# Substitutions in a minibinder against an LprI-like protein

The binder covered a largely helical surface of the target, a lysozyme inhibitor LprI-like N-terminal domain-containing protein from Paracoccaceae. This surface combined nonpolar side chains, a glycine-rich stretch, a tryptophan and a cluster of charged residues. The 67-residue minibinder met it mainly through the first of its three helices. All structures and binding effects described here were computed, and however plausible, none was measured.

Target sequence: MPLGAVAEGLKFSPRSVESCLDQGGWRDCIGAAANACMEATEGGYATPVIAGCLSAEHEWWDSELNARYSELQDRARDIDAEPAIEGMPPRPSEAEALREMQRAWIAYRDATCRYEELQWWGGTGASGAYIGCLMRLTGEQALTLRSYLAEG

Starting binder sequence: MSEEERKKLKDEITMLFLFFWHTNRDRLNTEELKRKFTEKILEIYKDYPEGDVREIIEEVLERFFGR

Folding the sequences together gives this model.
């Protein structure tokens, strides 16, 4: 279900990230909910709990990213519908440019996180490296998209 | 501690390091990151012999920074 983390006994809440952002935090807020999840979950620092808490925060950032992307696309389509500026070549589509940027970012994220996973190949850290990378990069992109909306 | 217990702790400490690194790499230089990580792990695993935990920490840090 995209509205919540998979229930595995994890005590996940996005509250710590939301509070951090409300107090003026930015990229340093990434990881706050995963940390709170580990502190609140019974068995807290067992490897499945660490991975689950990281995955839950990654899923929350992914949901945030998709919501901000949808809002930006709505705005971009409205902009694309505006009349051409007299004397100028047609404005390139803002919606298409946004789509191209996001597609390039997805490819970058996936490749980067696979590369980081390989640094721990054959060991127990590979999955941790992968999901930690996904959480960080997805959080950073979600915040980038949020900043585009704030400018509008 | 037994070899099985040591492996379990090393697995946990490895994953905690990767989490700590991803969440602190933009704010801390390498020496600060190592120091704060070490302090956190020693607190989490205070019921284990400190020498054993420190040895595991050094192995994890060397694996990552010694590449």
């Amino acid at each position: 279900m995209p509205l919540g983390a998979v229930a595995e006994g994890l005590k996940f809440s996005p509250r710590s990230v939301e509070s951090c952002l409300d107090q003026g935090g930015w990229r340093d807020c990434i990881g706050a909910a995963a940390n709170a999840c580990m502190e609140a979950t019974e068995g807290g620092y067992a490897t499945p709990v660490i991975a689950g808490c990281l995955s839950a925060e990654h899923e929350w950032w992914d949901s945030e990213l998709n919501a901000r992307y949808s809002e930006l696309q709505d705005r971009a389509r409205d902009i694309d519908a505006e009349p051409a500026i007299e004397g100028m070549p047609p404005r390139p589509s803002e919606a298409e440019a946004l789509r191209e940027m996001q597609r390039a970012w997805i490819a970058y994220r996936d490749a980067t996180c696979r590369y980081e996973e390989l640094q721990w190949w054959g060991g127990t850290g590979a999955s941790g490296a992968y999901i930690g990378c996904l959480m960080r990069l997805t959080g950073e992109q979600a915040l980038t998209l949020r900043s585009y909306l704030a400018e509008g | 501690m037994s070899e099985e217990e040591r492996k379990k702790l090393k697995d946990e400490i490895t994953m905690l390091f990767l989490f700590f690194w991803h969440t602190n790499r933009d704010r801390l230089n390498t020496e600060e990151l190592k120091r704060k990580f070490t302090e956190k792990i020693l607190e989490i695993y205070k019921d284990y012999p400190e020498g054993d935990v420190r040895e595991i920490i050094e192995e994890v840090l060397e694996r990552f920074f010694g590449r």

Each round made substitutions in the current lead, initially the starting binder, and compared the variant with it.

## The middle of helix 1 and the end of helix 3

Round 1 combined L16M and F64Y. Binder L16 had rested against target Y45 and I50, and F64 against target W120. The variant was predicted to associate far less readily than the current lead. Y64 still met W120, but M16 lost I50, suggesting that the unbranched chain fitted this nonpolar patch less well, although neither change was isolated.

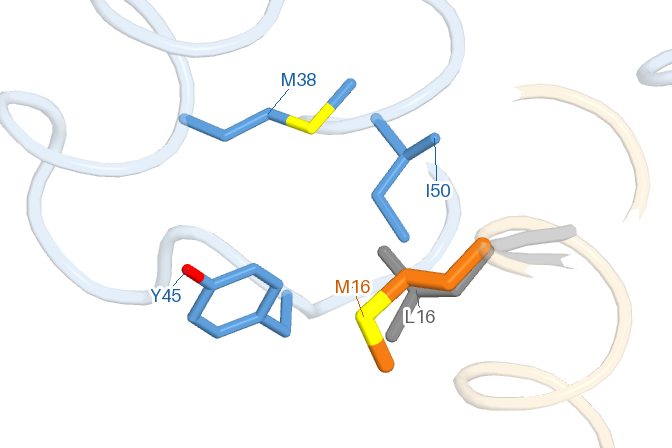
L16M near target M38, Y45 and I50, with the old side chain gray, the new one orange and target residues blue. Only one of the repeated predictions is pictured each time, with dashes for its possible hydrogen bonds; the text goes by what most predictions agree on, which may be fewer bonds.

Round 2 changed the same contacts through L16K and F64W. According to the model, the pair likely diminished binding. W64 stayed on target W120, while K16 hydrogen-bonded to the backbone of target Y45 but left I50. Binder E12 also lost target Y45 and A46. The new polar bond may not have repaid the lost packing.

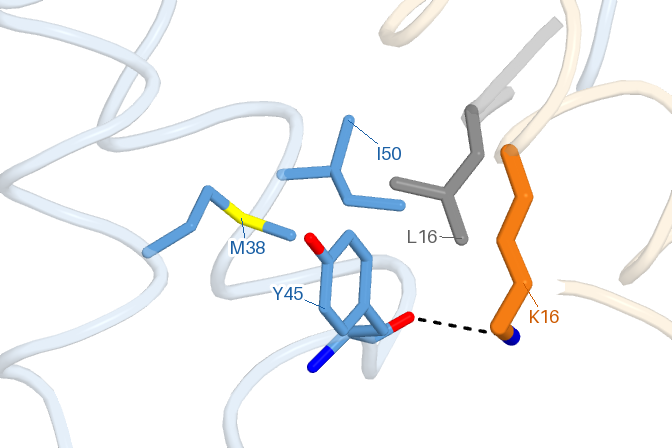
L16K near target M38, Y45 and I50.

Round 3 paired F19V with F64L, again at the W120 contact. Binder F19 had lain among target G31, A34, N35, M38, L54 and M135. The substitutions yielded a looser predicted binder. L64 kept W120, but V19 reached only M38 and L54, so valine probably left the pocket underfilled.

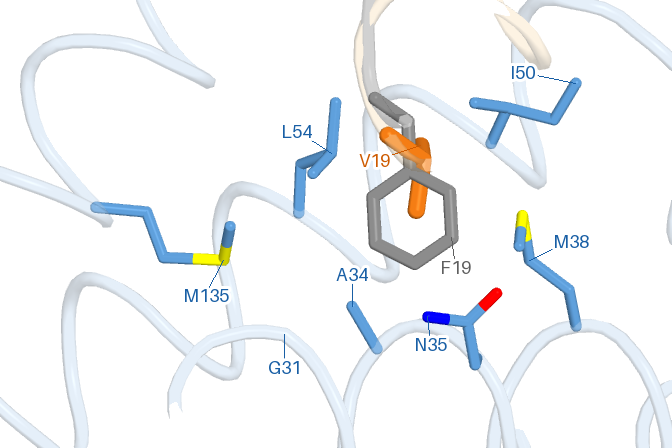
F19V among target G31, A34, N35, M38, I50, L54 and M135.

## The edges of the interface

Round 4 tested K7D, at a binder lysine with no consistent target contact. Binding was presumably maintained, the prediction being about level with the current lead, which was retained. D7 made no lasting contact either, which likely explains why reversing the charge mattered little.

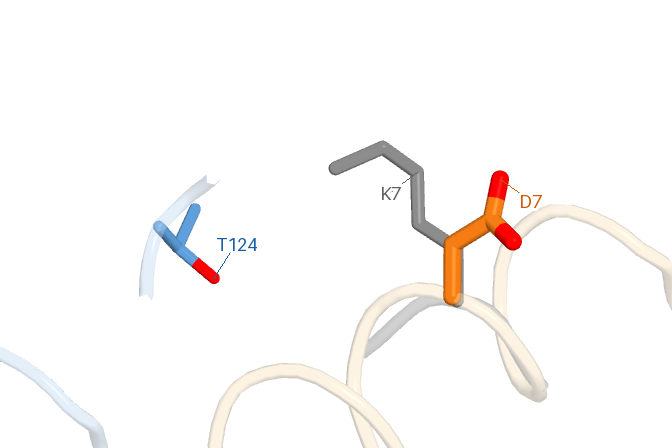
K7D with target T124.

Round 5 introduced R25Y and F64H. Binder R25 had formed a salt bridge with target E116 while lying against the like-charged R136, and F64 had touched target W120. The variant was expected to attach more firmly and became the current lead. Y25 gave up the salt bridge but hydrogen-bonded to R136, and H64 stayed on W120. Relief of charge repulsion may have helped, but the histidine could equally have been responsible.

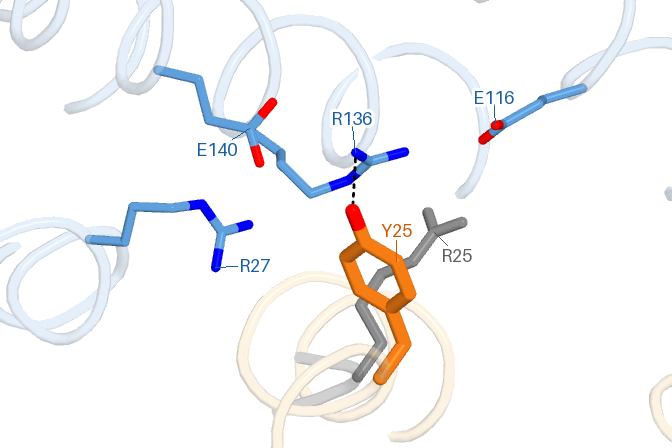
R25Y near target R27, E116, R136 and E140.

## Helix 1 along the nonpolar patch and glycine-rich stretch

Round 6 combined T14L and M15L. Binder T14 had touched target W120, and M15 had reached target T47, I50 and A51. In predicted binding, the current lead held a large advantage. L14 added target G125, while L15 lost A51. Leucine may have lacked methionine's reach, or crowded the target backbone at position 14.

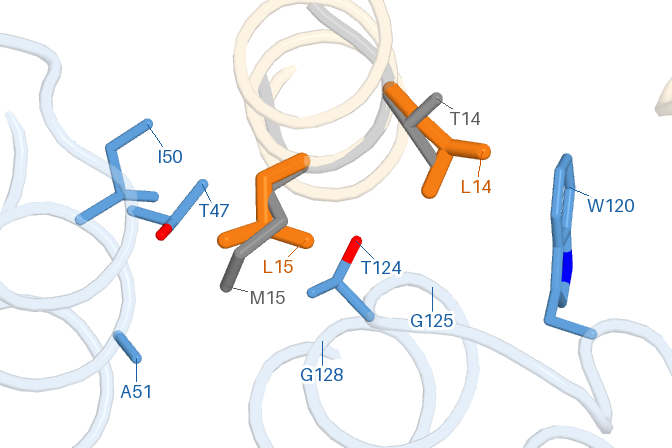
M15L and T14L with target T47, I50, A51, W120, T124, G125 and G128.

Round 7 tested L18F, where the binder's leucine lay across target W120, G125, G128 and A129. This variant was predicted to associate less readily. F18 kept the same partners, but binder F17 lost W120. Glycines let a helix approach closely, and the larger ring may have disturbed that fit.

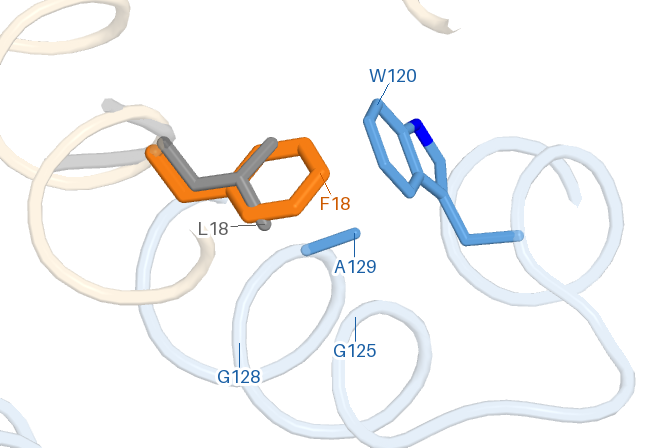
L18F against target W120, G125, G128 and A129.

Round 8 joined E12V to T14L. Binder E12 had lain along target Y45, A46 and T47, and T14 beside target W120. The model indicated that the pair likely weakened binding greatly. V12 retained only Y45, L14 again added G125, and binder F17 lost W120. Both variants with L14 had fared badly, which cast suspicion on it without isolating it.

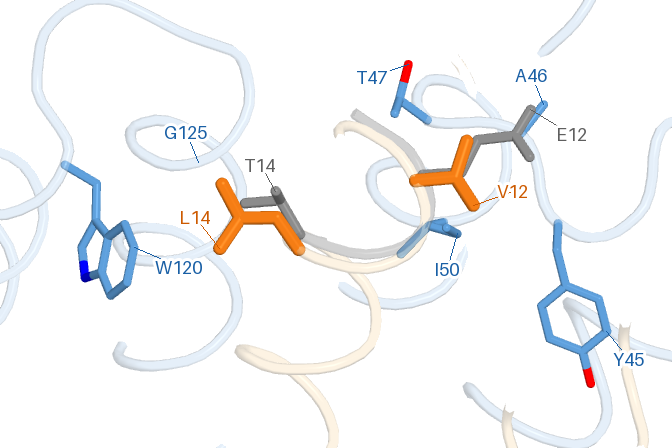
E12V and T14L with target Y45, A46, T47, I50, W120 and G125.

Round 9 combined E12I and M15A, neighboring binder residues that together spanned target Y45, A46, T47, I50 and A51. The result was a far looser binder in the prediction. I12 lost T47, and A15 kept only I50. The shorter side chains probably left the surface around T47 and A51 uncovered.

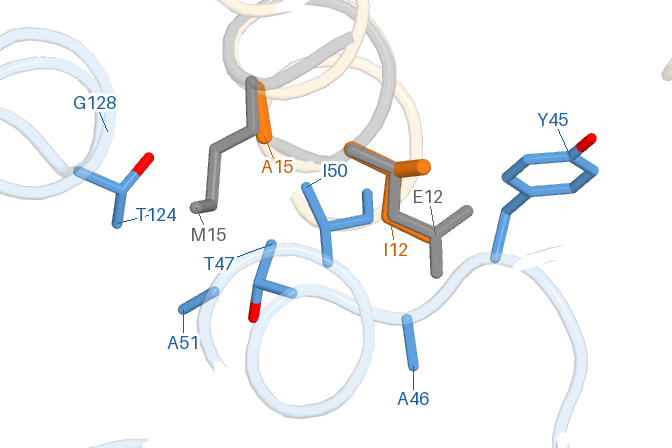
E12I and M15A with target Y45, A46, T47, I50, A51, T124 and G128.

## The flank at target W120

Round 10 tested V60W in binder helix 3, where valine had only grazed target W120. With it, binding was presumably much reduced, judging by the model. W60 did settle against W120, and binder R27 gained a salt bridge with target D28. However, binder E12 lost target Y45 and A46, and F19 lost target G31, suggesting that the added bulk shifted helix 1.

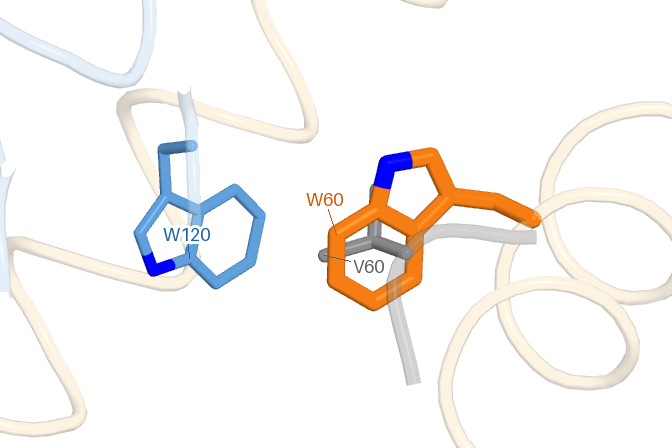
V60W beside target W120.

## The pocket and its surroundings

Round 11 paired F19L with Y25F. Binder F19 had filled the pocket around target M38 and L54, and Y25 had hydrogen-bonded to target R136. The variant was expected to attach less firmly. Like valine, L19 reached only M38 and L54, while F25 touched R136 without the hydrogen bond. Either loss could have contributed.

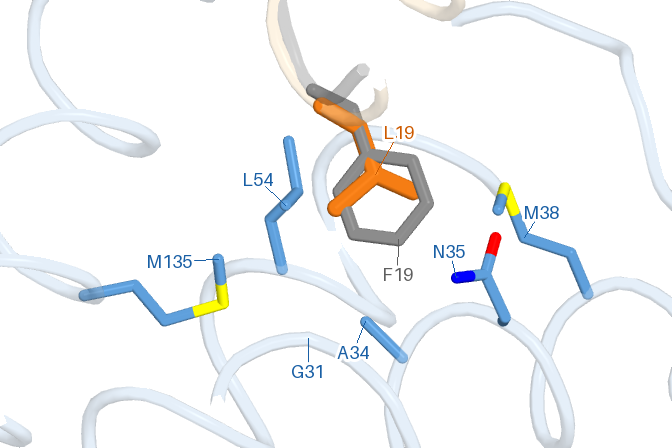
F19L among target G31, A34, N35, M38, L54 and M135.

Round 12 tested D11K, removing a binder aspartate that touched and hydrogen-bonded to target T124. The predicted advantage lay with the current lead. K11 only brushed target T47 and T124. A short carboxylate readily accepts a hydrogen bond from threonine, a role the long, positive lysine apparently could not fill.

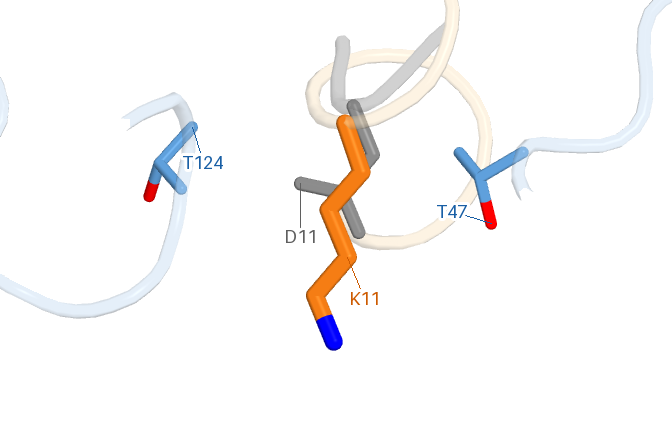
D11K near target T47 and T124.

Round 13 combined L16H and F19R, replacing the binder's leucine at target Y45 and I50 and its pocket phenylalanine. The variant was predicted to associate far less readily. H16 kept both partners. R19 hydrogen-bonded to target N35 and touched M38, I50 and L54, but lost G31, A34 and M135. Placing polar groups, including a charge, against mostly nonpolar surface was probably costly.

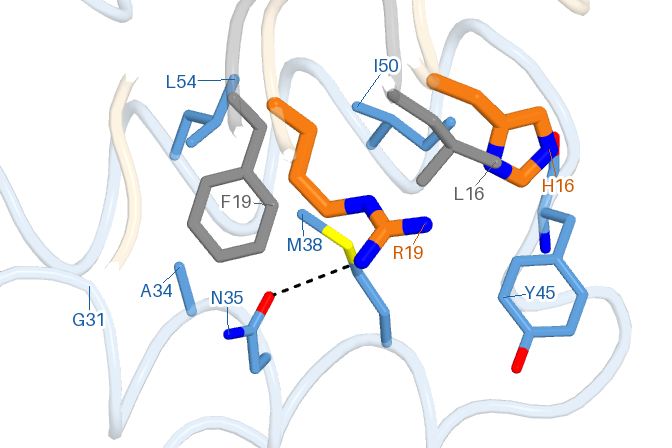
F19R and L16H with target G31, A34, N35, M38, Y45, I50 and L54.

Round 14 tested L16R alone, at the same contact with target Y45 and I50. By the model's account, it likely diminished binding. R16 lost I50, binder E12 lost target Y45 and A46, and M15 lost target A51. Together with the earlier variants, this suggested that the site suited a compact, branched hydrocarbon.

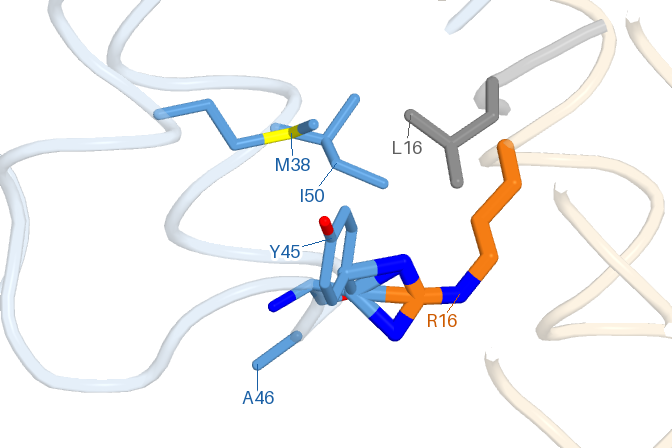
L16R near target M38, Y45, A46 and I50.

## The helix carrying target G128 and R136

Round 15 tested H22N. The binder's histidine had hydrogen-bonded to target E116 and R136 and lain against G132, C133 and R136. The substitution yielded a tighter predicted binder, which became the current lead. N22 kept G132 and the bond to R136 but gave up E116 and C133, and binder Y25 lost its own bond to R136. These losses did not explain the gain, though the smaller amide may have sat more comfortably against the helix.

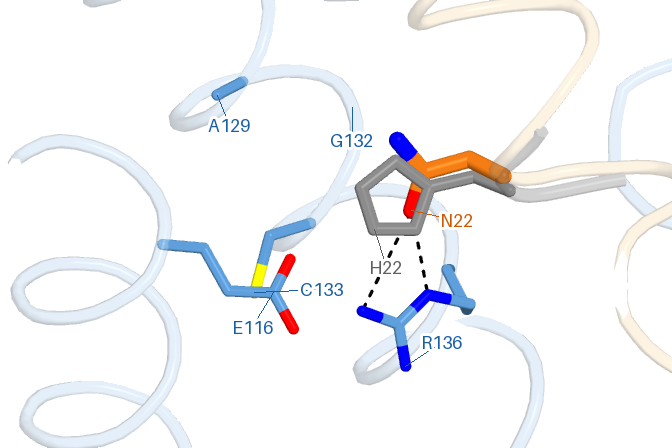
H22N near target E116, A129, G132, C133 and R136.

Round 16 applied L18F to the new lead, where leucine still covered target W120, G125, G128 and A129. Binding was presumably reduced, and the predicted drop was large. F18 again kept those partners while binder F17 lost W120, and this time F19 also lost target M135. The repeat supported a size limit over the glycines.

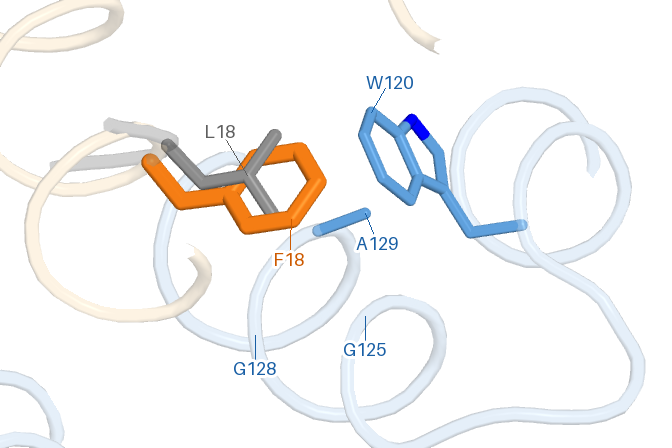
L18F against target W120, G125, G128 and A129.

Round 17 combined Y25R and Y45F. Binder Y25 had leaned on target R136, and the binder's own Y45, in helix 2, had only skimmed target Y45. The variant was expected to attach more firmly and became the current lead. R25 restored the salt bridge to target E116, despite the nearby positive R136, while F45 remained marginal. With binder H22 gone, E116 may have been freer to pair with arginine, but a contribution from F45 could not be excluded.

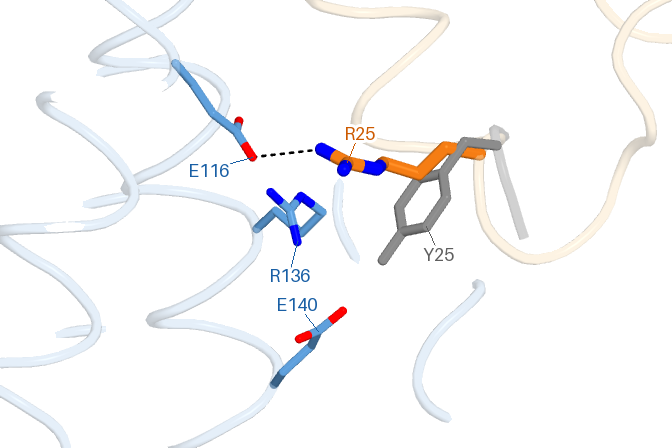
Y25R near target E116, R136 and E140.

## The whole interface

The best design came from round 17 and differed from the start by H22N, Y45F and F64H, position 25 having returned to arginine. It was predicted to bind far better than the starting binder, with a confidently modelled interface.

Final binder sequence: MSEEERKKLKDEITMLFLFFWNTNRDRLNTEELKRKFTEKILEIFKDYPEGDVREIIEEVLERHFGR

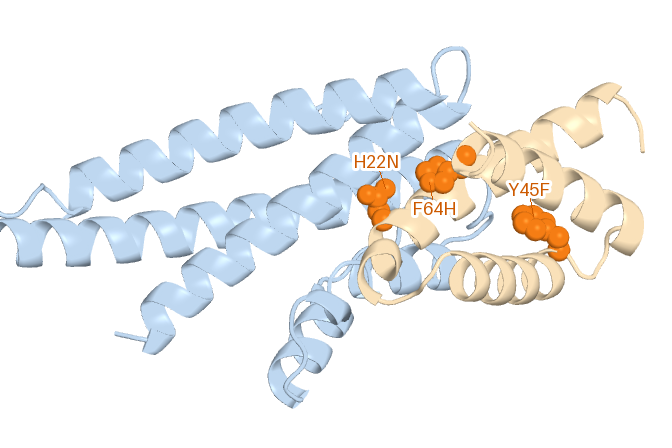
The final complex, with the target pale blue, the binder pale orange and side chains that differ from the start as orange spheres.

The predictions favored a closely fitted, nonpolar face on binder helix 1. They preferred a large aromatic F19 in the pocket around target M38, L54 and M135, a long M15 reaching target T47 and A51, and L16 against target Y45 and I50. Over the target's glycines, L18 suited better than a ring. Binder E12 and T14 also appeared worth keeping, although they were only changed in pairs.

At the edges, the predictions favored short hydrogen-bonding side chains: binder D11 for target T124 and N22 for target R136. Alongside N22 and F45, they favored R25 pairing with target E116. Binder H64 accompanied a predicted gain at target W120, but neither it nor F45 was tested alone.

The changes to avoid, on these predictions, were smaller residues at binder positions 15 and 19, positive charge at 11, 16 and 19, and added bulk at 18, 60 and possibly 14. New contacts offered little predicted benefit when they came at the expense of helix 1's fit.